# A minibinder against PilZ, substitution by substitution

The target is a type IV pilus assembly PilZ protein from Betaproteobacteria. Its binding site combines a largely hydrophobic helix face with neighboring strands and loops that carry charged side chains.

Target sequence: MKQTPHHSKAGERDAGKLGIPEPTSERVVPLDEIKLAIGDSFQIQTQIEQAEARYYVKLVGYLKGRSVLVTIPEAEGRLCYVREGQAFVVRFFAGRNAYAFTANVLKSSSIPFPHMHLSYPSQVRGLVVRAGERVPVRIICAVVMQEDMRTVTAAGLLTNLSVSGALLSAKTRLGSSGDLLSLKFRFDIREIEFVTSIDAAIRSVSQDEYGEFLHGLQFAGLANDVAIALTAFVYQKLAESPH

Starting binder, 71 residues: SERLFKLVDKMTKKQAIQLFEDLMMYAKKIGKYDRDVVNRILGGNLLEQEKVEEEDLKKALKEFIKYLFGV

All structures and effects on binding are computed, and none has been tested experimentally.

At the start, binder helix 1 lies against target I189, I192, F194 and I228, while helices 2 and 4 cover the target helix between I228 and A239. Each variant is made from, and compared with, the best design so far, called the template. Substitutions always refer to the binder.

## The target helix and its flanks

Can you identify the impact of L23F, in binder helix 2, on binding strength?

Result: Predicted binding strength increases. Leucine touches target A232, whereas phenylalanine, in a shifted pose, also reaches I228 and T231. The larger ring probably covers this nonpolar patch more fully. L23F joins the template.

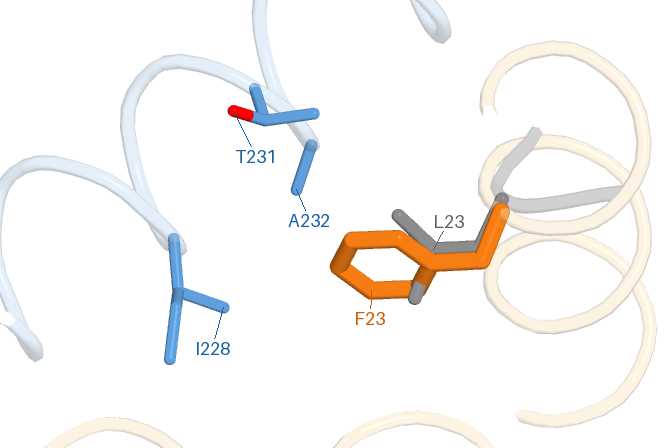
L23F is shown with the old side chain in gray, the new one in orange, and target I228, T231 and A232 in blue. In every panel, a dashed line is a polar contact in that particular model; some don't hold up in repeat predictions, and the text doesn't count them.

What is the net effect of S1R, at the N-terminus, together with K14M in helix 2?

Result: A large predicted loss in binding, so the template stands. Serine only grazes target D225 and I228, and lysine has no steady partner. In the variant the binder shifts, with R1 making backbone hydrogen bonds to target L238 and S241, and M14 meeting target V29 and V128. Binder E2 and R3 lose their hold on target D225, which may outweigh the new contacts.

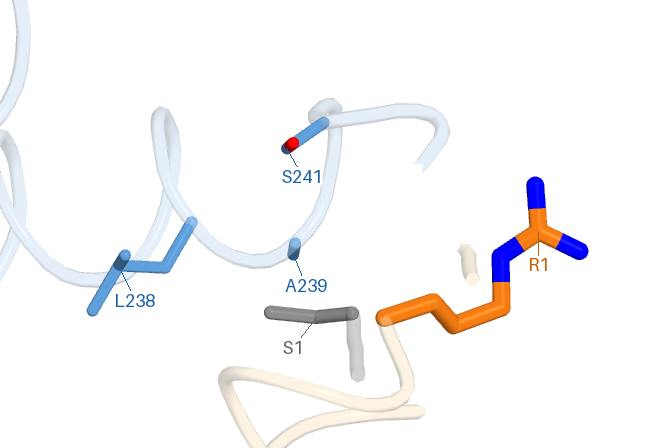
S1R is shown with target L238, A239 and S241.

Could you tell me whether R3A in helix 1, paired with K29A in helix 2, improves affinity?

Result: No, modeled affinity drops. The pose shifts, and A3 keeps its contact with target D225 but lacks arginine's packing against F194 and hydrogen bond to the V195 backbone. A29 still touches target Y235 but cannot form lysine's salt bridge to E133. Either truncation could be responsible, and neither is kept.

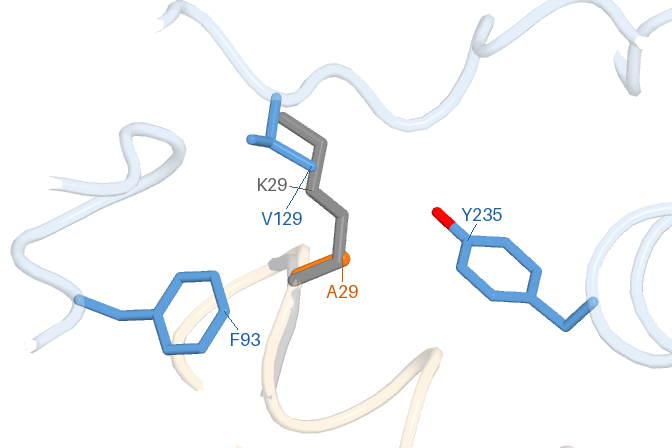
K29A is shown with target F93, V129 and Y235.

Does combining E21V in helix 2 with F69V in helix 4 favor binding or disfavor it?

Result: The prediction strongly disfavors it. In the template, E21 has no steady contact and F69 rests on target I228 and T231. The variant cannot be placed reliably on the target, so its contacts are unknown. Losing the aromatic ring is a plausible cause, but it is not tested alone.

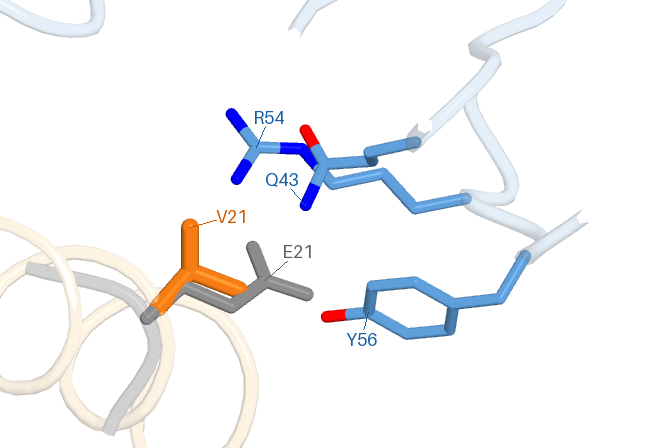
E21V is overlaid on the template's pose, with target Q43, R54 and Y56.

Is L19I, in helix 2, expected to enhance or reduce affinity?

Result: It is expected to reduce it. Leucine contacts target I189, and isoleucine adds R190. As the pose shifts, binder Q15 moves its packing from target R190 to I192, binder E21 gains target S41 and K58, and binder K29 loses its salt bridge. These trades do not clearly explain the drop, though β-branched isoleucine generally suits a helix less well.

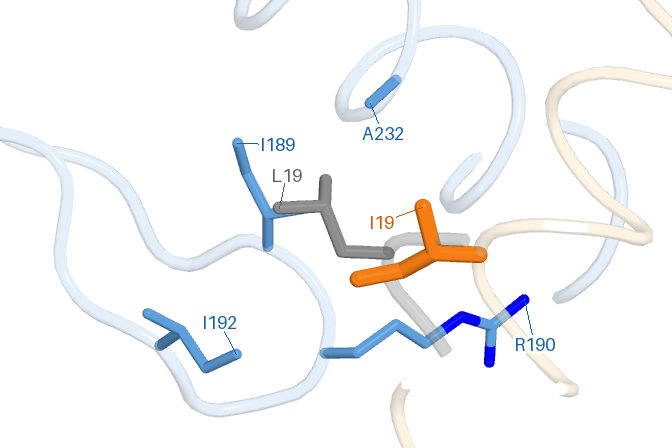
L19I is shown with target I189, R190, I192 and A232.

## Around target Y235 and the interface rim

How do Y26H and K29E, both in helix 2, affect binding strength?

Result: Computed binding strength decreases sharply. In a shifted pose, H26 meets target T231 and Y235 as tyrosine does, but with a smaller, more polar ring. E29 gains a hydrogen bond to target Y235 and loses the salt bridge to E133. Thinner packing and an acid near that glutamate could both contribute.

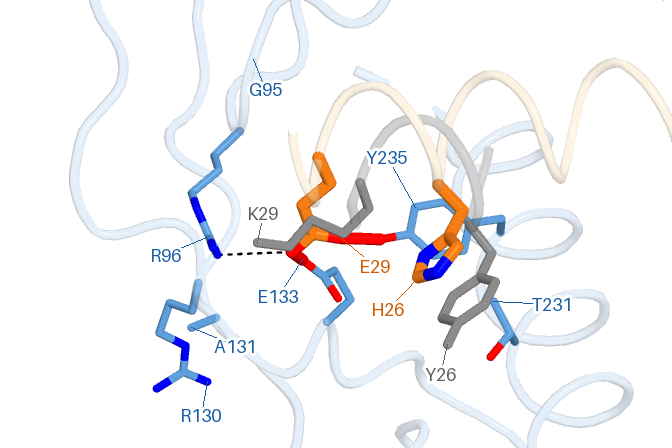
Y26H and K29E are shown with target residues including E133, T231 and Y235.

What is the net effect when helix 2 takes K14R and E21S?

Result: Essentially no net effect is predicted, and the template stays. The pose shifts and R14 forms a salt bridge with target E191, where lysine has no steady partner. Position 21 makes no lasting contact before or after. An exposed salt bridge may add little because water already satisfies both charges.

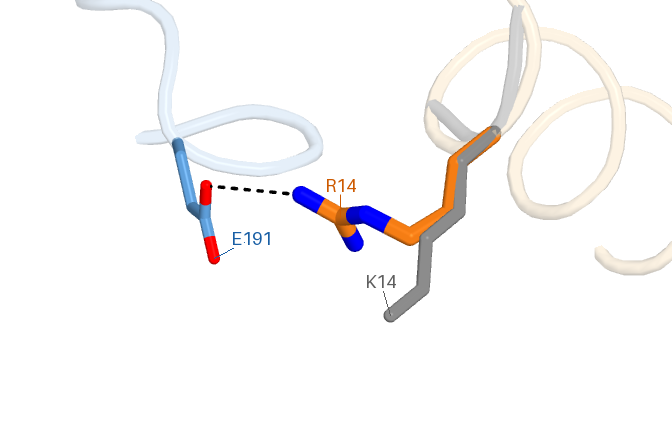
K14R is shown with target E191.

Would you say that K29H in helix 2, with E48N in a loop, improves affinity?

Result: Yes, predicted affinity improves. Histidine gives up the salt bridge to target E133 but nestles among F93, R96, V129 and Y235, hydrogen bonding to Y235 and the V129 backbone. The pose shifts: binder E21 engages target S41 and K58, binder K28 pairs with target D40, and binder F23 leaves target T231.

Position 48 has no steady contact in either form. A compact polar ring seems to suit the pocket, although no variant separates the two substitutions. Both join L23F in the template.

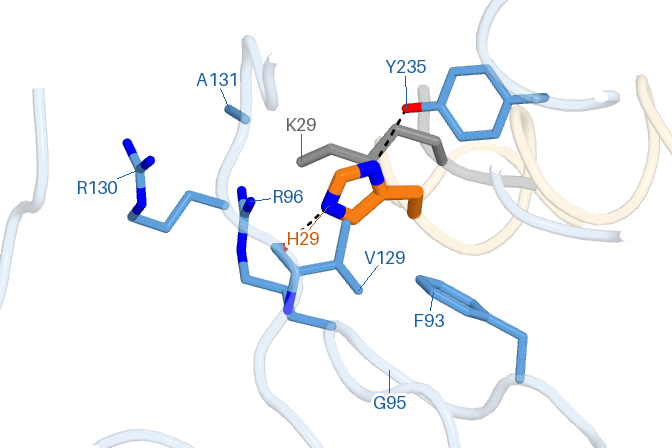
K29H is shown with target residues including F93, R96, V129 and Y235.

## The strands around target D40 and K58

Do S1K at the N-terminus and L46D in a loop together favor binding or disfavor it?

Result: They strongly disfavor it in the model. K1 loses serine's faint contact with target D225, and D46 loses leucine's packing against target G39. Binder L47 also leaves G39, and binder H29 leaves target F93. A charged aspartate may be a poor cover for that strand, though S1K could share the blame.

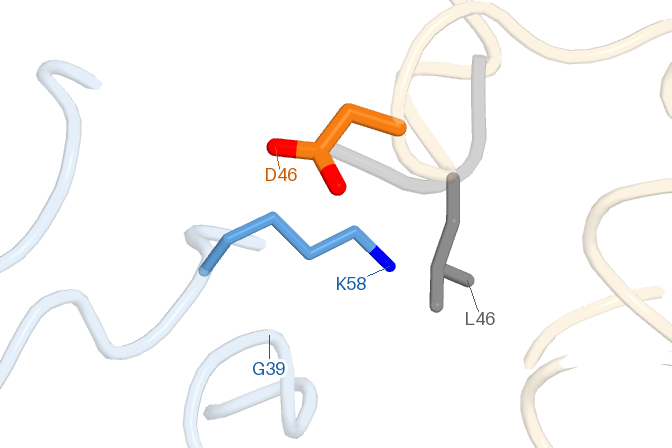
L46D is shown with target G39 and K58.

Should we expect E21Y in helix 2, with E50Y in a loop, to enhance or reduce affinity?

Result: It is expected to be greatly reduced. Y21 lies against target S41, Y56 and A239, but lacks glutamate's hydrogen bond to S41 and salt bridge to K58. Y50 removes a like-charge pairing with target E74 and moves its backbone hydrogen bond from G77 to E74. Packing elsewhere is both gained and lost. The added rings apparently cannot replace the polar contacts.

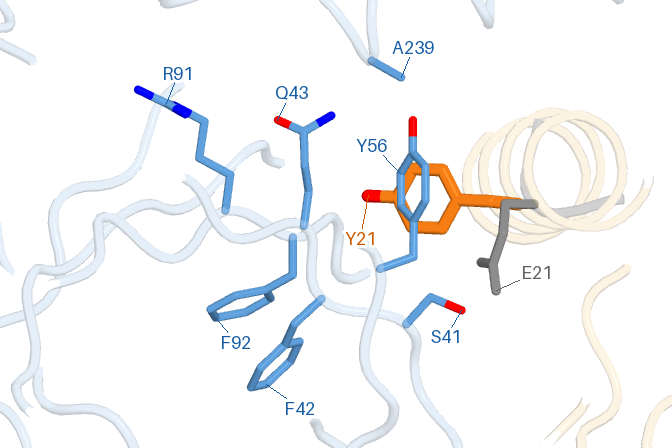
E21Y is shown with target residues including S41, Y56 and A239.

What impact does K28R, in helix 2, have on binding strength?

Result: Predicted binding strength decreases. Arginine keeps lysine's salt bridge to target D40 and adds packing there, but binder L47 loses touch with target G39. The bulkier group may disturb the neighboring fit even though the charge is unchanged.

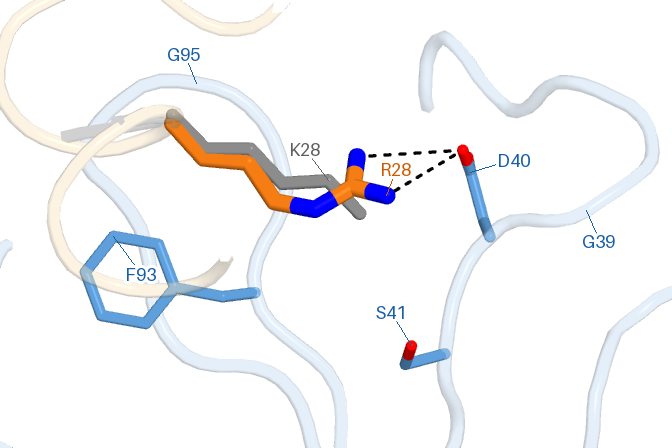
K28R is shown with target residues including G39, D40 and S41.

What is the net effect of Q18L in helix 2 plus R35P in helix 3?

Result: Little or no change is predicted, and neither is carried forward. L18 keeps glutamine's contact with target R190 and adds Y56, while P35 loses arginine's hydrogen bond to the target I38 backbone. Among other adjustments, binder Q49 bonds to target K58. Gains and losses may simply cancel.

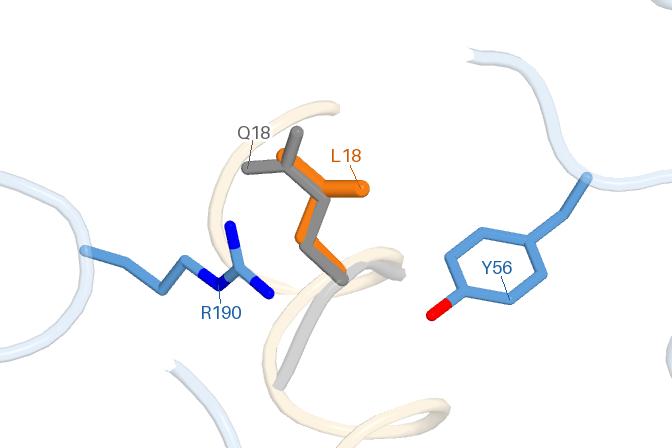
Q18L is shown with target Y56 and R190.

## The target loops and adjoining strands

Can you tell whether H29Q in helix 2, with Q49D in a loop, improves affinity?

Result: No, modeled affinity drops steeply. Glutamine hydrogen bonds to target Y235 and the backbone of V129, R130 and A131, but lacks histidine's packing against F93 and R96. D49 loses a glancing contact with target K58. Binder E21 trades target S41 and K58 for Q43 and R54, and binder L19 leaves target I189. Extra hydrogen bonds do not seem to ensure a better fit.

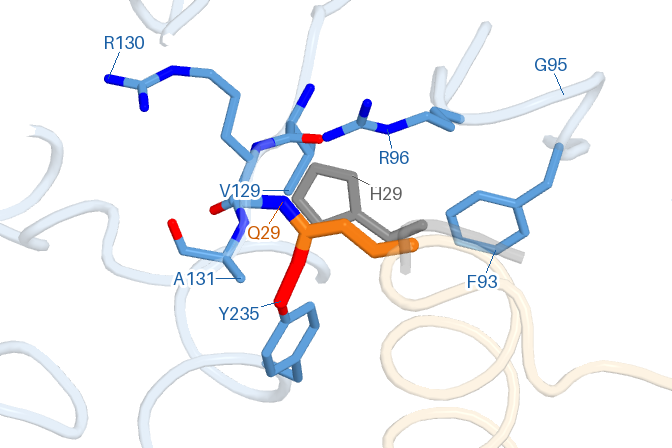
H29Q is shown with target residues including F93, V129, R130, A131 and Y235.

Does Q18E in helix 2, together with the loop substitution E50K, favor binding or disfavor it?

Result: It is predicted to disfavor it heavily. E18 adds a salt bridge to the existing contact with target R190. K50 ends the like-charge pairing with target E74, but also the packing there and the hydrogen bond to G77. The binder shifts, its L7 and L19 leave target I189, and its E21 loses the bond to target S41. Those losses may outweigh the better charge matching.

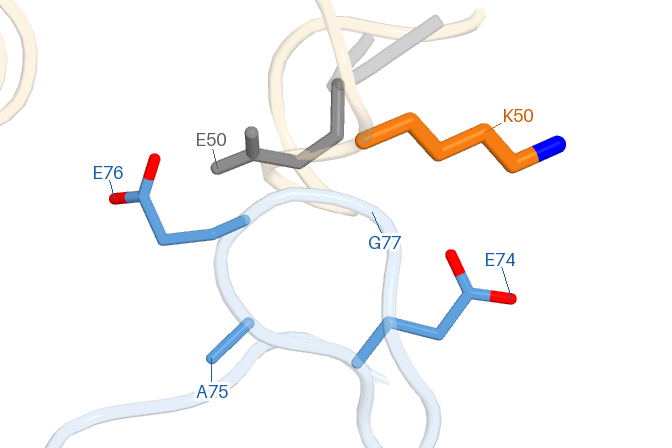
E50K is shown with target E74, A75, E76 and G77.

Is E21R, in helix 2, expected to be affinity-enhancing or affinity-reducing?

Result: It is expected to be reducing. Arginine still rests on target Y56 but loses the bonds to S41 and K58, and binder H29, L46 and E50 each shed some packing. In this pose, the positive target K58 probably calls for an acidic partner.

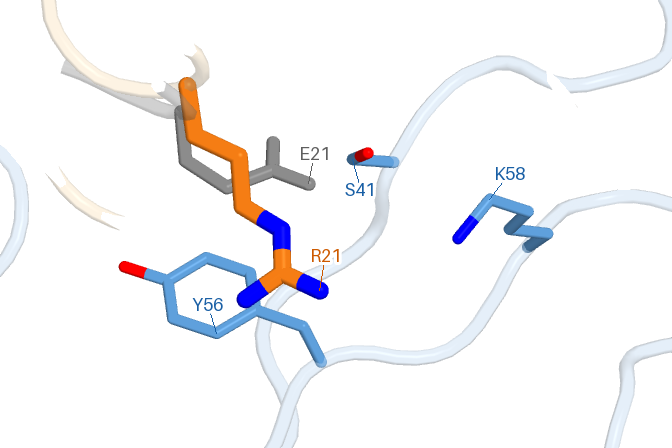
E21R is shown with target S41, Y56 and K58.

What do K28H and H29W, neighbors in helix 2, do to binding strength?

Result: Computed binding strength decreases greatly. H28 only brushes target D40 and the nearby loop, without lysine's salt bridge. W29 lies against target V129, R130, A131 and Y235 but loses histidine's hydrogen bonds and its contacts with F93 and R96. Both the lost charge and the larger ring may matter.

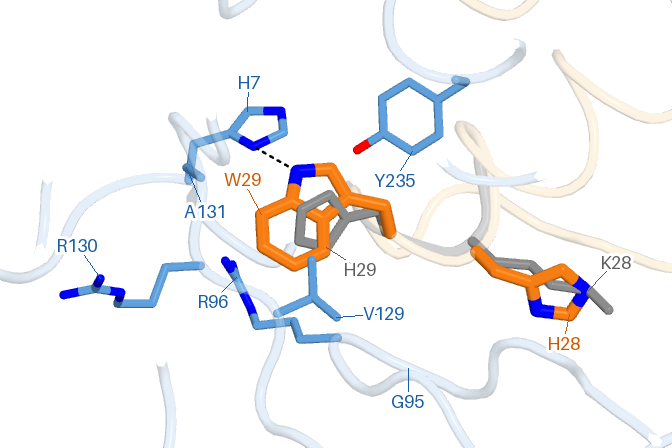
K28H and H29W are shown with target residues including R96, V129, R130 and Y235.

## The whole interface

The best design carries L23F, K29H and E48N. It is predicted to bind far better than the start, with a confidently modeled interface.

Final sequence: SERLFKLVDKMTKKQAIQLFEDFMMYAKHIGKYDRDVVNRILGGNLLNQEKVEEEDLKKALKEFIKYLFGV

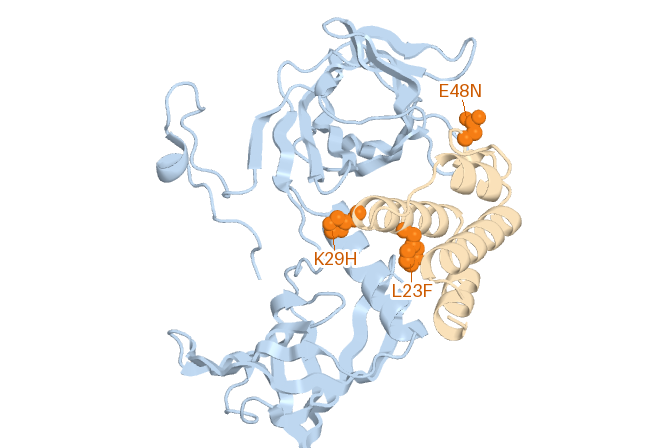
The final complex is shown with the target in pale blue, the binder in pale orange, and the L23F, K29H and E48N side chains as orange spheres.

What does this target want from a binder? The predictions favor a hydrophobic core, with binder L4, F23, M25, Y26, I65 and F69 along the target helix, and L7, M11 and L19 against target I189 and I192. The aromatic ring at position 23 is the only gain shown by a single substitution.

Around that core, they favor well-matched polar side chains: histidine at 29 between target V129 and Y235, glutamate at 21 facing target S41 and K58, and lysine at 28 beside target D40. The best design also keeps binder R3 on target F194, binder D22 paired with target R190, and the loop leucines 46 and 47 over target G39.

The predictions disfavor isoleucine at 19 and arginine at 21 or 28. Paired substitutions also suggest, less certainly, avoiding smaller side chains at 3, 26 and 69, a positive side chain at 1, and replacements for H29, L46 or E50. A new salt bridge or hydrogen bond is best judged by what happens to the contacts around it.